User: Which surface of the target, a helix-turn-helix protein from Pedobacter africanus, does this nanobody cover?

Target: MRIVLTQIENTYDLELMEQQFYTELGIAIRSHRRSKNLSQDYMAKKLNISQTAYSKIEAGKSGFSAFRLRHIFKLLGIDPRIIIAPILEG

Starting nanobody: QVQLVESGGGLVQAGDSLRLSCAASGRTFSIGVMGWFRQAPGKERERVASIGSFSGRTDYADSVKGRFTISRDNAKRTLYLQMNTLKPEDTAVYYCAALDLGRKFYWGQGTQVTVSS

Backbone model:
């Protein structure tokens, strides 16, 4: 049985990249919400969560389930299968 | 289902510059962050630089700040690492990495960079 990893990974560096990912996703969500003139309160009500909890998602400070992410994308008309175009032009 | 292919590695002398490229291909999802990692023999693989797909914000390991620049060309689906003022300590296998919306890491095969004195 071979259980020894052939590469040494720095877990901290992977975690930094994951945190950057949540921040990037929050930025994209906020940009799309603003482009549709929707409030954070509106989004929170549609998702059945508090406005504070929603605000943390946009700030990259809260994790979320795949189900919740899909619901946010549906509300904002974001197709997750599309290769990223520059969403943040403004 | 992202495929990452690095190129541009090689043998150079200290003080030289080198530019690595990473082409992303296949039918891809939105990639939230891309970056470069490196692994020297006997060491942990470490993050060198990363760039956010939505904000364009960059982050660098302290050891490369001011010498390396990460950038991207979204039209070409290509990530770059410009490496200036190379030192023997930069010798490593360099890997392109991407983190997609499914929170899965994708890795390239790696390209060797060797910096001689």
């Amino acid at each position: 049985m071979r259980i020894v990893l052939t590469q040494i990974e720095n877990t901290y560096d992977l975690e930094l990249m994951e945190q950057q990912f949540y921040t990037e996703l929050g930025i994209a969500i906020r940009s799309h919400r603003r482009s549709k003139n929707l409030s954070q309160d509106y989004m929170a009500k549609k998702l059945n969560i508090s406005q504070t909890a929603y605000s943390k998602i946009e700030a990259g400070k809260s994790g979320f389930s795949a189900f919740r992410l899909r619901h946010i994308f549906k509300l904002l008309g974001i197709d997750p299968r599309i290769i990223i175009a520059p969403i943040l032009e403004g | 289902q992202v495929q990452l292919v690095e190129s541009g590695g090689g043998l150079v002398q200290a003080g030289d510059s080198l530019r690595l490229s990473c082409a992303a291909s296949g039918r891809t999802f939105s990639i939230g962050v891309m970056g470069w990692f490196r692994q020297a023999p006997g060491k942990e693989r470490e993050r060198v630089a990363s760039i956010g797909s939505f904000s364009g914000r960059t982050d660098y390991a302290d050891s490369v700040k001011g010498r390396f620049t990460i950038s991207r060309d979204n039209a070409k689906r290509t990530l770059y690492l410009q490496m200036n003022t190379l030192k023997p300590e930069d010798t490593a296998v360099y890997y392109c990495a991407a983190l997609d919306l499914g929170r899965k890491f994708y890795w390239g095969q790696g390209t060797q960079v060797t910096v001689s004195s």

Reply: It covers a mostly helical face, where the target's hydrophobic Leu14, Met17 and Phe21 lie beside polar Glu18, Gln20 and Glu24. All structures and outcomes here are computed predictions, with no experimental check. Numbering runs sequentially along each chain, not by an antibody scheme.

User: Call the best nanobody so far the template. Does swapping its glycine 32 to valine sacrifice binding strength?

Reply: No, predicted strength improves, and this candidate becomes the template. In CDR1, glycine only grazes target Phe21 and Glu24, whereas valine rests against both and Leu25, probably filling an empty space.

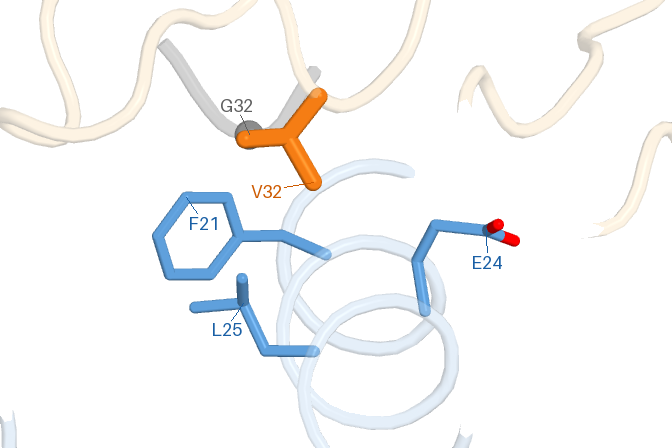
Glycine 32 to valine, with the old residue gray, the new one orange, and target Phe21, Glu24 and Leu25 blue. These views use one predicted model apiece and draw its polar contacts as dashes; the description keeps to bonds found in a majority of the models.

User: True or false: a candidate with serine 50 to glycine, phenylalanine 54 to isoleucine and phenylalanine 105 to tyrosine would outperform the template.

Reply: True, it is predicted to, and all three swaps carry forward. In CDR2, Ile54 keeps a backbone hydrogen bond to target Glu24 and extends its packing beyond Ala28 to Glu24, Leu25, Ile83 and Ile84. In CDR3, Tyr105 retains the ring's contacts and adds a hydrogen bond to target Glu18. Position 50 loses its bond to target Gln20, but binder Arg47 gains one. No single swap can take the credit.

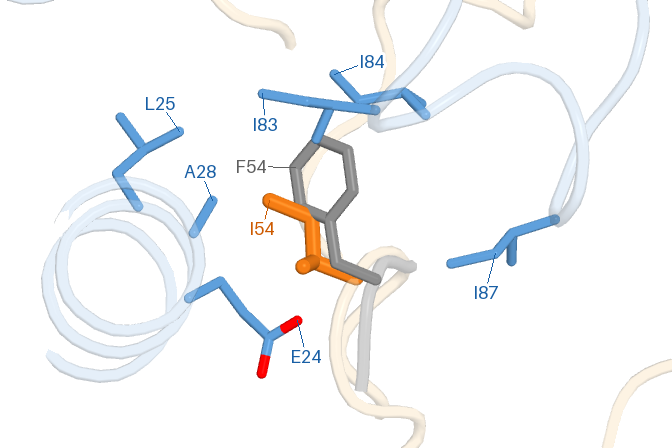
Phenylalanine 54 to isoleucine near target Glu24, Ala28 and Ile84, with the old binder laid onto the new pose.

User: Classify the effect on affinity of phenylalanine 29 to glutamate, leucine 101 to isoleucine and arginine 103 to tyrosine: enhancing, neutral or detrimental?

Reply: About neutral in the prediction, so the template stays. Glu29 in CDR1 largely lets go of target Arg81, while Ile101 in CDR3 covers much the same hydrophobic patch as leucine. Binder Tyr103 hydrogen-bonds to target Glu18 where arginine bonded to Tyr22. Gains and losses may cancel.

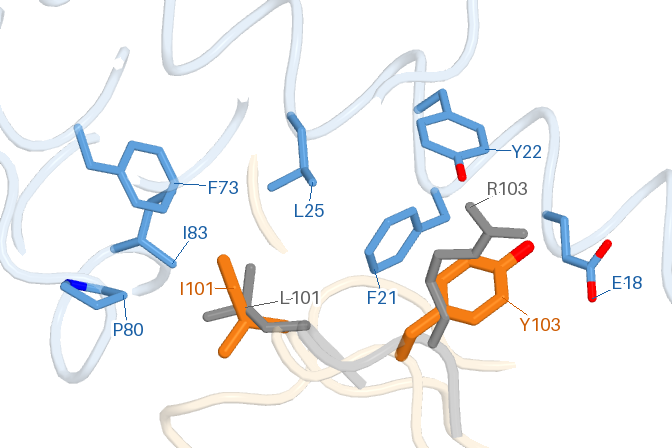
Leucine 101 to isoleucine and arginine 103 to tyrosine, with target Glu18, Tyr22 and Phe73.

User: Any binding benefit from glycine 52 to isoleucine?

Reply: None, it is a large predicted liability. This CDR2 glycine sits lightly against target Gln20 and Glu24. Isoleucine presses on Met17, Gln20 and Phe21, but the nanobody shifts and its Val32 loses target Glu24 and Leu25. The template's pose seems to leave no room for this side chain.

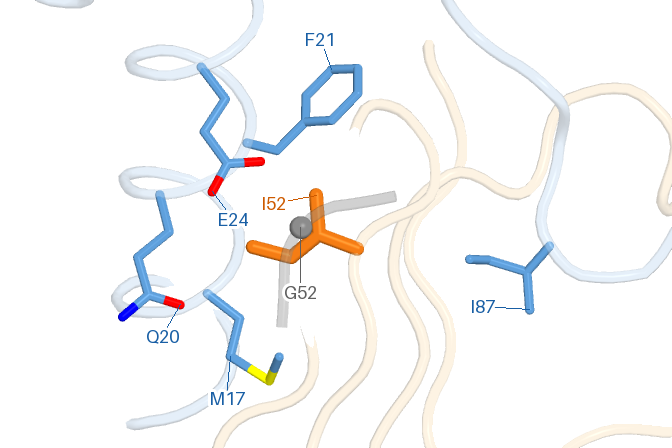
Glycine 52 to isoleucine, with target Met17, Gln20, Phe21 and Glu24.

User: In the model, do isoleucine 51 to asparagine, leucine 99 to alanine and aspartate 100 to glutamine tighten or loosen the complex?

Reply: They loosen the modelled complex greatly. Leu99 in CDR3 spans target Met17, Glu18 and Phe21, while the shorter alanine reaches only Phe21. Binder positions 51 and 100 hardly meet the target either way. Lost hydrophobic coverage is a plausible cause, though it is not isolated.

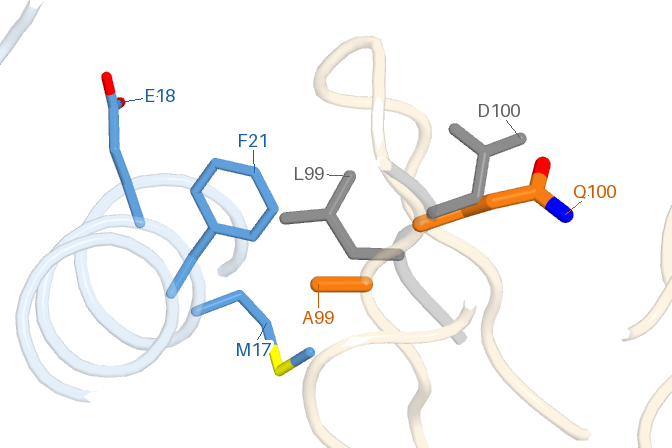
Leucine 99 to alanine and aspartate 100 to glutamine, with target Met17, Glu18 and Phe21.

User: Would serine 30 to tyrosine, isoleucine 54 to lysine and leucine 99 to tryptophan count as affinity maturation?

Reply: No, predicted affinity erodes sharply. Binder Lys54 loses the packing on target Leu25, Ile83 and Ile84, a greasy patch that probably suits a charge poorly. Trp99 meets the same target residues as leucine, and new contacts from CDR1's Tyr30 to target Pro80 and Arg81 do not rescue the candidate.

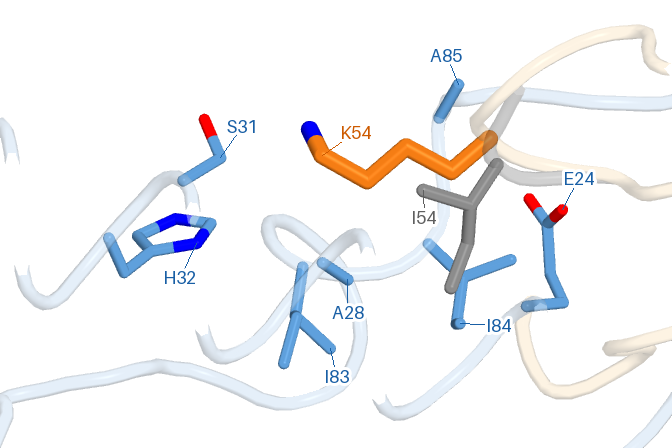
Isoleucine 54 to lysine, with target Glu24, Ala28, Ile83 and Ile84.

User: Do serine 30 to tyrosine, isoleucine 51 to asparagine and aspartate 100 to tryptophan sacrifice binding strength?

Reply: Yes, predicted strength drops. Binder Tyr30 again reaches target Pro80 and Arg81, and the other two stay marginal, so the contacts do not explain it. Position 51 usually faces a nanobody's core, where polar asparagine might fit badly.

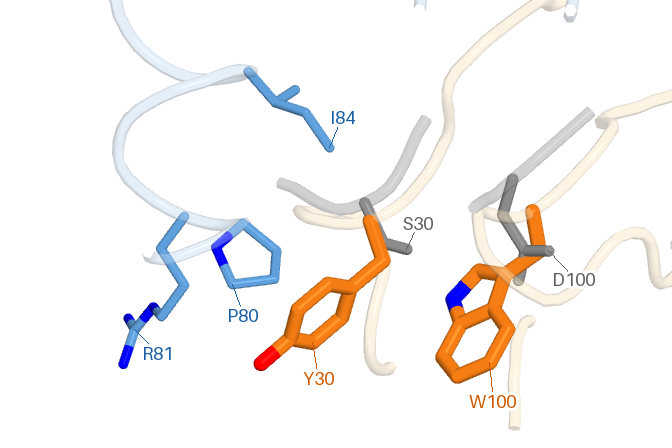
Serine 30 to tyrosine and aspartate 100 to tryptophan, with target Pro80, Arg81 and Ile84.

User: True or false: serine 30 to glutamate, isoleucine 51 to leucine and alanine 98 to tyrosine would together beat the template.

Reply: False, the two roughly tie in the prediction. Before and after, these positions merely brush target Ile84, Gln20 and Met17, respectively, so the interface changes little.

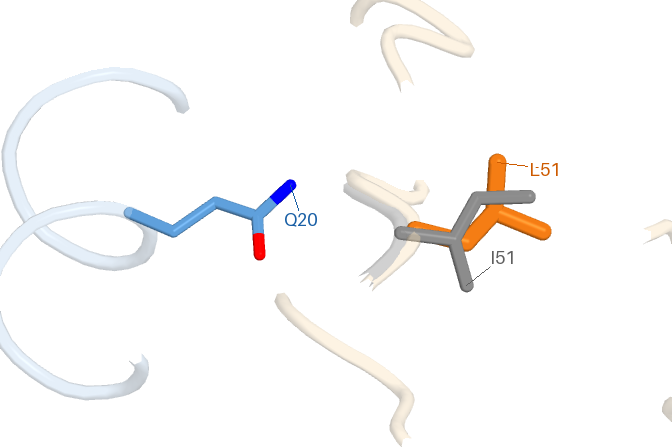
Isoleucine 51 to leucine, with target Gln20.

User: How would you classify glycine 52 to arginine, glycine 56 to asparagine and tyrosine 105 to glutamate?

Reply: Strongly detrimental to predicted affinity. The nanobody cannot be placed reliably, so its new contacts are unknown. Arginine may crowd CDR2, and glutamate replaces a ring lying on target Leu14, Met17 and Glu18 with a charge that could repel Glu18.

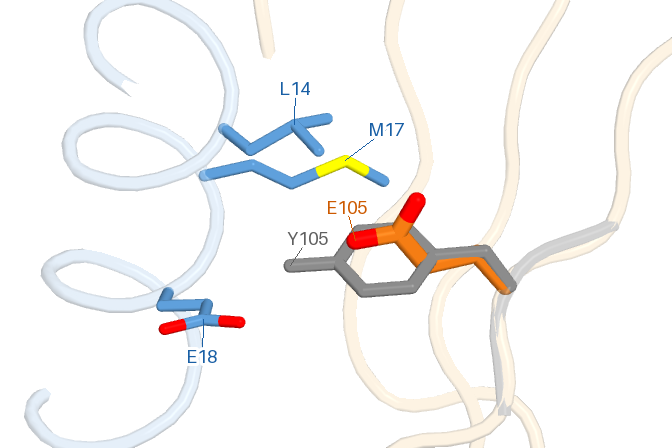
Tyrosine 105 to glutamate, laid onto the template's pose beside target Leu14, Met17 and Glu18.

User: Any benefit from glycine 52 to aspartate, leucine 99 to isoleucine and leucine 101 to aspartate?

Reply: None, the set is a severe predicted liability. Again no trustworthy arrangement emerges. Judging from the template, binder Asp52 would sit near the like charge of target Glu24, and binder Asp101 would forfeit leucine's hydrophobic fit against target Leu25, Phe73, Pro80 and Ile84.

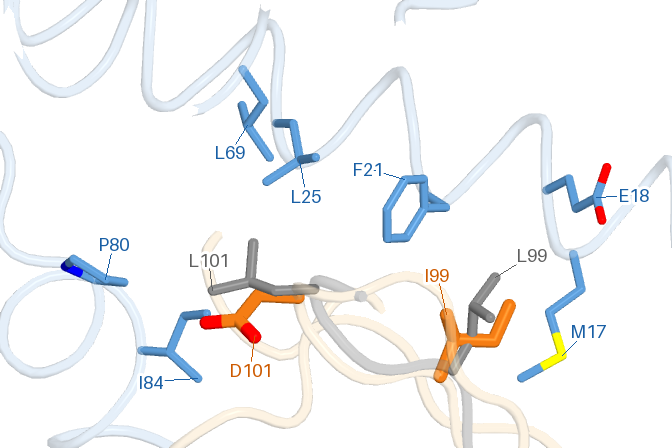
Leucine 101 to aspartate and leucine 99 to isoleucine, laid onto the template's pose near target Met17, Phe21, Leu25 and Pro80.

User: Do glycine 26 to glutamate, aspartate 100 to lysine and arginine 103 to glutamine tighten or loosen the complex?

Reply: They loosen the computed complex markedly, for reasons the contacts leave unclear. Binder Gln103 still touches target Phe21 and bonds to Tyr22, while positions 26 and 100 make little or no contact. The one evident loss is between binder Phe29 and target Arg81.

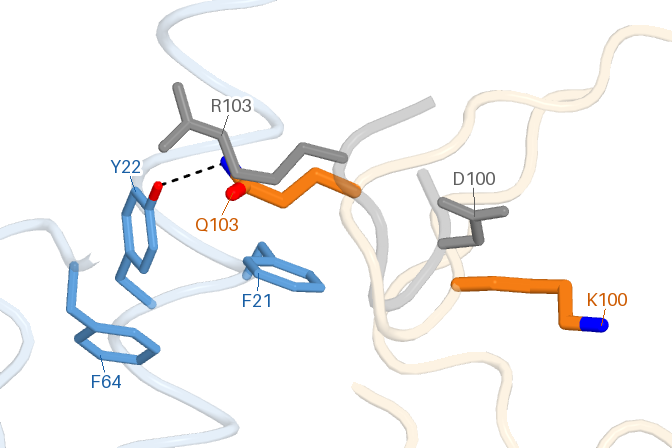
Arginine 103 to glutamine and aspartate 100 to lysine, with target Phe21, Tyr22 and Phe64.

User: Would phenylalanine 29 to proline, serine 53 to asparagine and serine 55 to leucine mature affinity?

Reply: No, they erode predicted affinity. In CDR2, Leu55 cannot make serine's side-chain hydrogen bond to target Glu24, and position 53 moves its backbone bond from that glutamate to target Ala85. Binder Pro29 also leaves target Arg81. A thinner network around Glu24 may contribute, despite a new bond from binder Gly56.

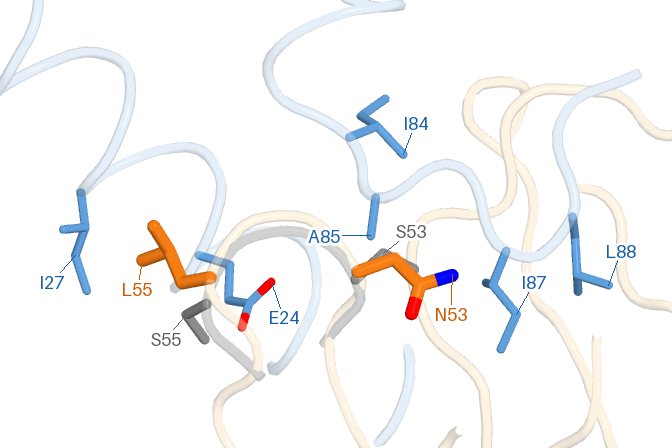
Serine 53 to asparagine and serine 55 to leucine, with target Glu24, Ile27 and Ala85.

User: Does returning valine 32 to glycine sacrifice strength?

Reply: Yes, a great deal of predicted strength is lost. Without valine against target Phe21, Glu24 and Leu25, the model finds no dependable placement. This lone swap suggests that the template relies on Val32 as an anchor.

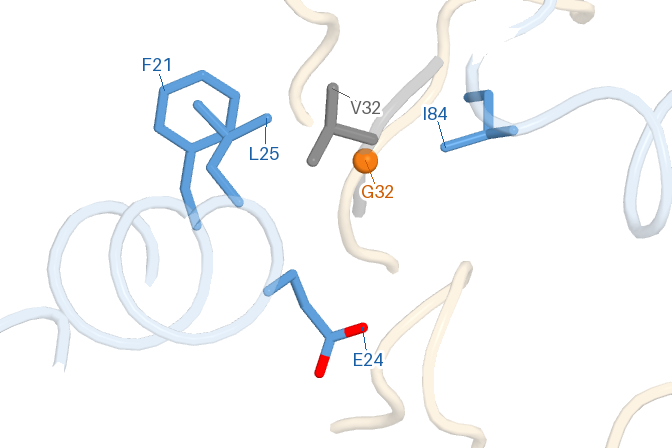
Valine 32 to glycine, with target Phe21, Glu24, Leu25 and Ile84.

User: True or false: threonine 28 to tryptophan, phenylalanine 29 to isoleucine and serine 53 to threonine would outperform the template.

Reply: False, they are predicted to come out about level. In CDR1, Trp28 finds no lasting contact and Ile29 takes over the packing on target Arg81. Binder Thr53 drops a backbone bond to target Glu24, a loss this combination appears to tolerate.

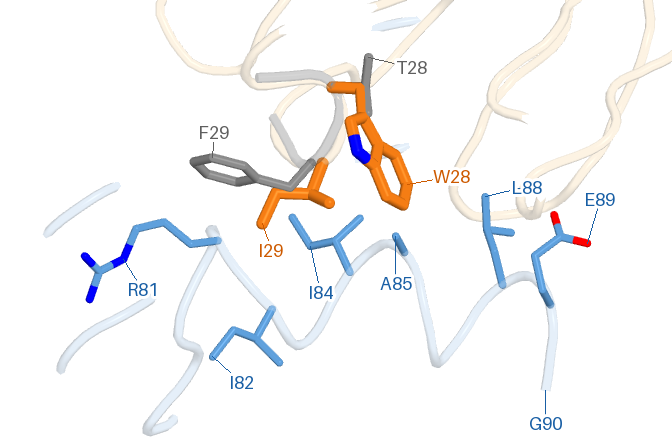
Phenylalanine 29 to isoleucine and threonine 28 to tryptophan, with target Arg81, Ile84 and Leu88.

User: Are isoleucine 51 to phenylalanine, aspartate 100 to glycine and arginine 103 to tyrosine enhancing, neutral or detrimental?

Reply: Enhancing for predicted affinity, and this candidate becomes the template. Binder Arg103 engaged target Phe21 and Tyr22. Tyr103 lies against both plus Phe64, Ser65 and Ala66, and hydrogen-bonds to the backbone of Phe64 and Ser65. Binder Phe51 and Gly100 scarcely touch the target. Since the same tyrosine appeared in an earlier tie, its company seems to matter, and flexible Gly100 may help CDR3 settle.

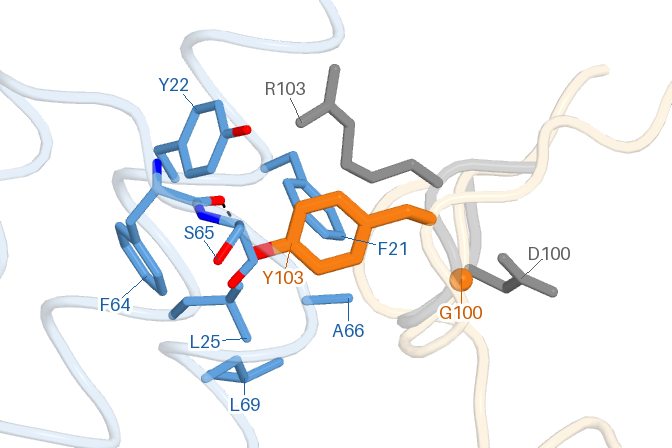
Arginine 103 to tyrosine and aspartate 100 to glycine, with target Phe21, Tyr22, Phe64 and Ser65.

User: Any binding benefit from isoleucine 31 to leucine, valine 33 to phenylalanine and serine 53 to aspartate?

Reply: None, they carry a heavy predicted cost. In CDR1, Val33 fits against target Met17, Gln20, Phe21 and Glu24, but the bulkier phenylalanine keeps only the first two. Binder Asp53 loses the backbone bond to target Glu24 and brings a like charge near it. Either could hurt, while position 31 stays peripheral.

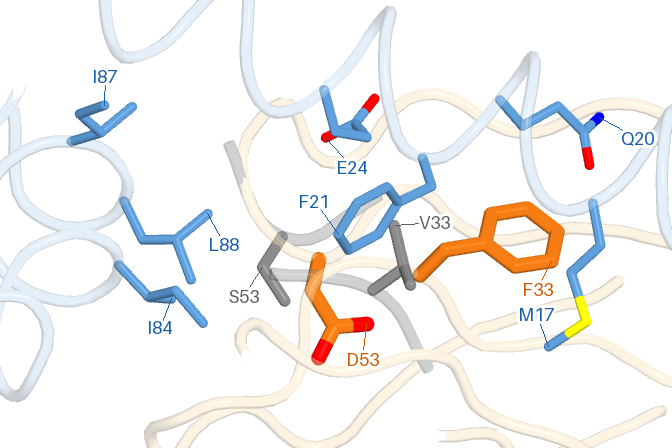
Valine 33 to phenylalanine and serine 53 to aspartate, with target Met17, Gln20, Phe21 and Glu24.

User: Do threonine 28 to tyrosine, glycine 52 to lysine and leucine 101 to isoleucine tighten or loosen the modelled complex?

Reply: They loosen it substantially in the model. Binder Lys52 gains a hydrogen bond to target Gln20, but the nanobody moves and its Arg45 loses a salt bridge to target Asp13. Position 101 slides from target Phe73 and Pro80 to Ala66 and Leu69, and binder Tyr28 has no stable partner. Crowding at 52 is again a likely cause.

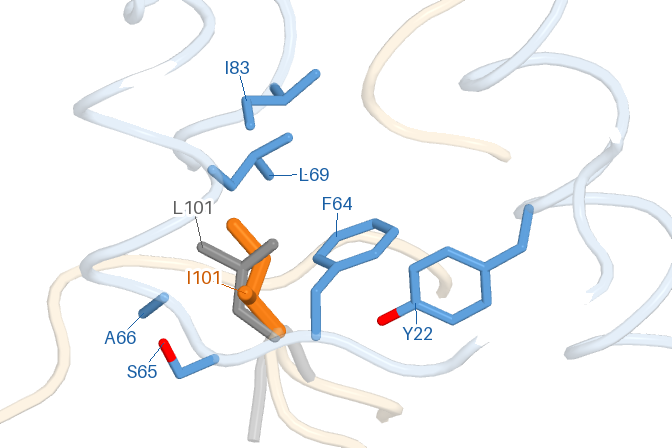
Leucine 101 to isoleucine near target Ala66 and Leu69, with the old binder laid onto the new pose.

User: Would glycine 50 to arginine, tyrosine 103 to glycine and tyrosine 105 to leucine be affinity-maturing?

Reply: No, expected affinity falls steeply. Binder Gly103 gives up all the ring's packing, making a backbone bond to target Thr6 instead. Binder Leu105 keeps target Met17 and picks up Asp13, but loses Leu14 and Glu18. New contacts from binder Arg50 to target Leu16 and Met17 apparently cannot compensate.

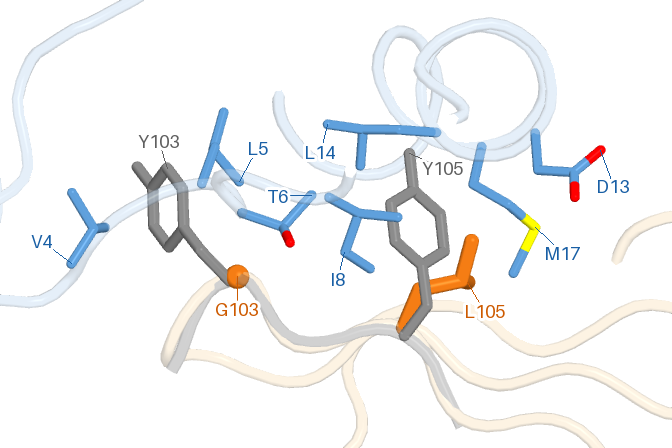
Tyrosine 103 to glycine and tyrosine 105 to leucine near target Thr6, Asp13 and Met17, with the old binder laid onto the new pose.

User: Which design comes out best overall?

Reply: The current template, predicted to bind far better than the start. It carries Val32, Gly50, Phe51, Ile54, Gly100, Tyr103 and Tyr105.

Final nanobody: QVQLVESGGGLVQAGDSLRLSCAASGRTFSIVVMGWFRQAPGKERERVAGFGSISGRTDYADSVKGRFTISRDNAKRTLYLQMNTLKPEDTAVYYCAALGLGYKYYWGQGTQVTVSS

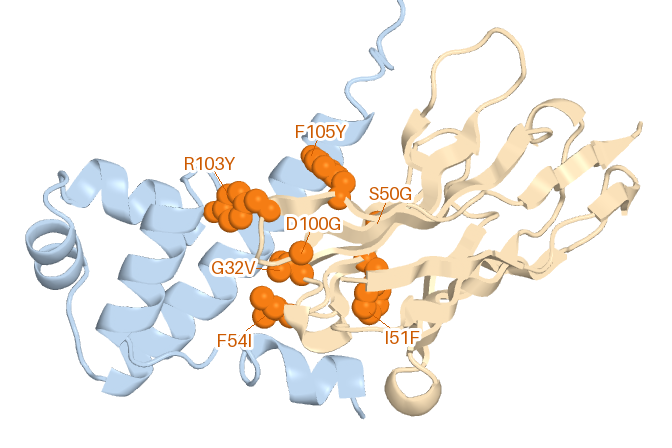
The whole final complex, with the target pale blue, the binder pale orange and the side chains that differ from the start as orange spheres.

User: What does this target want from a binder?

Reply: The predictions favor compact hydrophobic side chains along the target helix from Met17 to Ala28: binder Val32, Val33, Ile54 and Leu99, with Leu101 reaching target Phe73 and Pro80. Of these, only Val32 is supported by single swaps. They also favor tyrosines that both pack and hydrogen-bond, with Tyr105 at target Leu14 and Glu18, and Tyr103, accompanied by Phe51 and Gly100, at the target's Phe64 loop.

Polar partners complete the modelled interface. Binder residues 53 to 55 bond to target Glu24, while framework Arg45 and Arg47 meet target Asp13 and Gln20.

The predictions favor keeping binder Gly52, since every candidate replacing it fares far worse. More tentatively, because the swaps come in groups, they argue against charges at binder positions 54, 101 and 105, a large ring at 33, asparagine at 51 and replacing Leu99.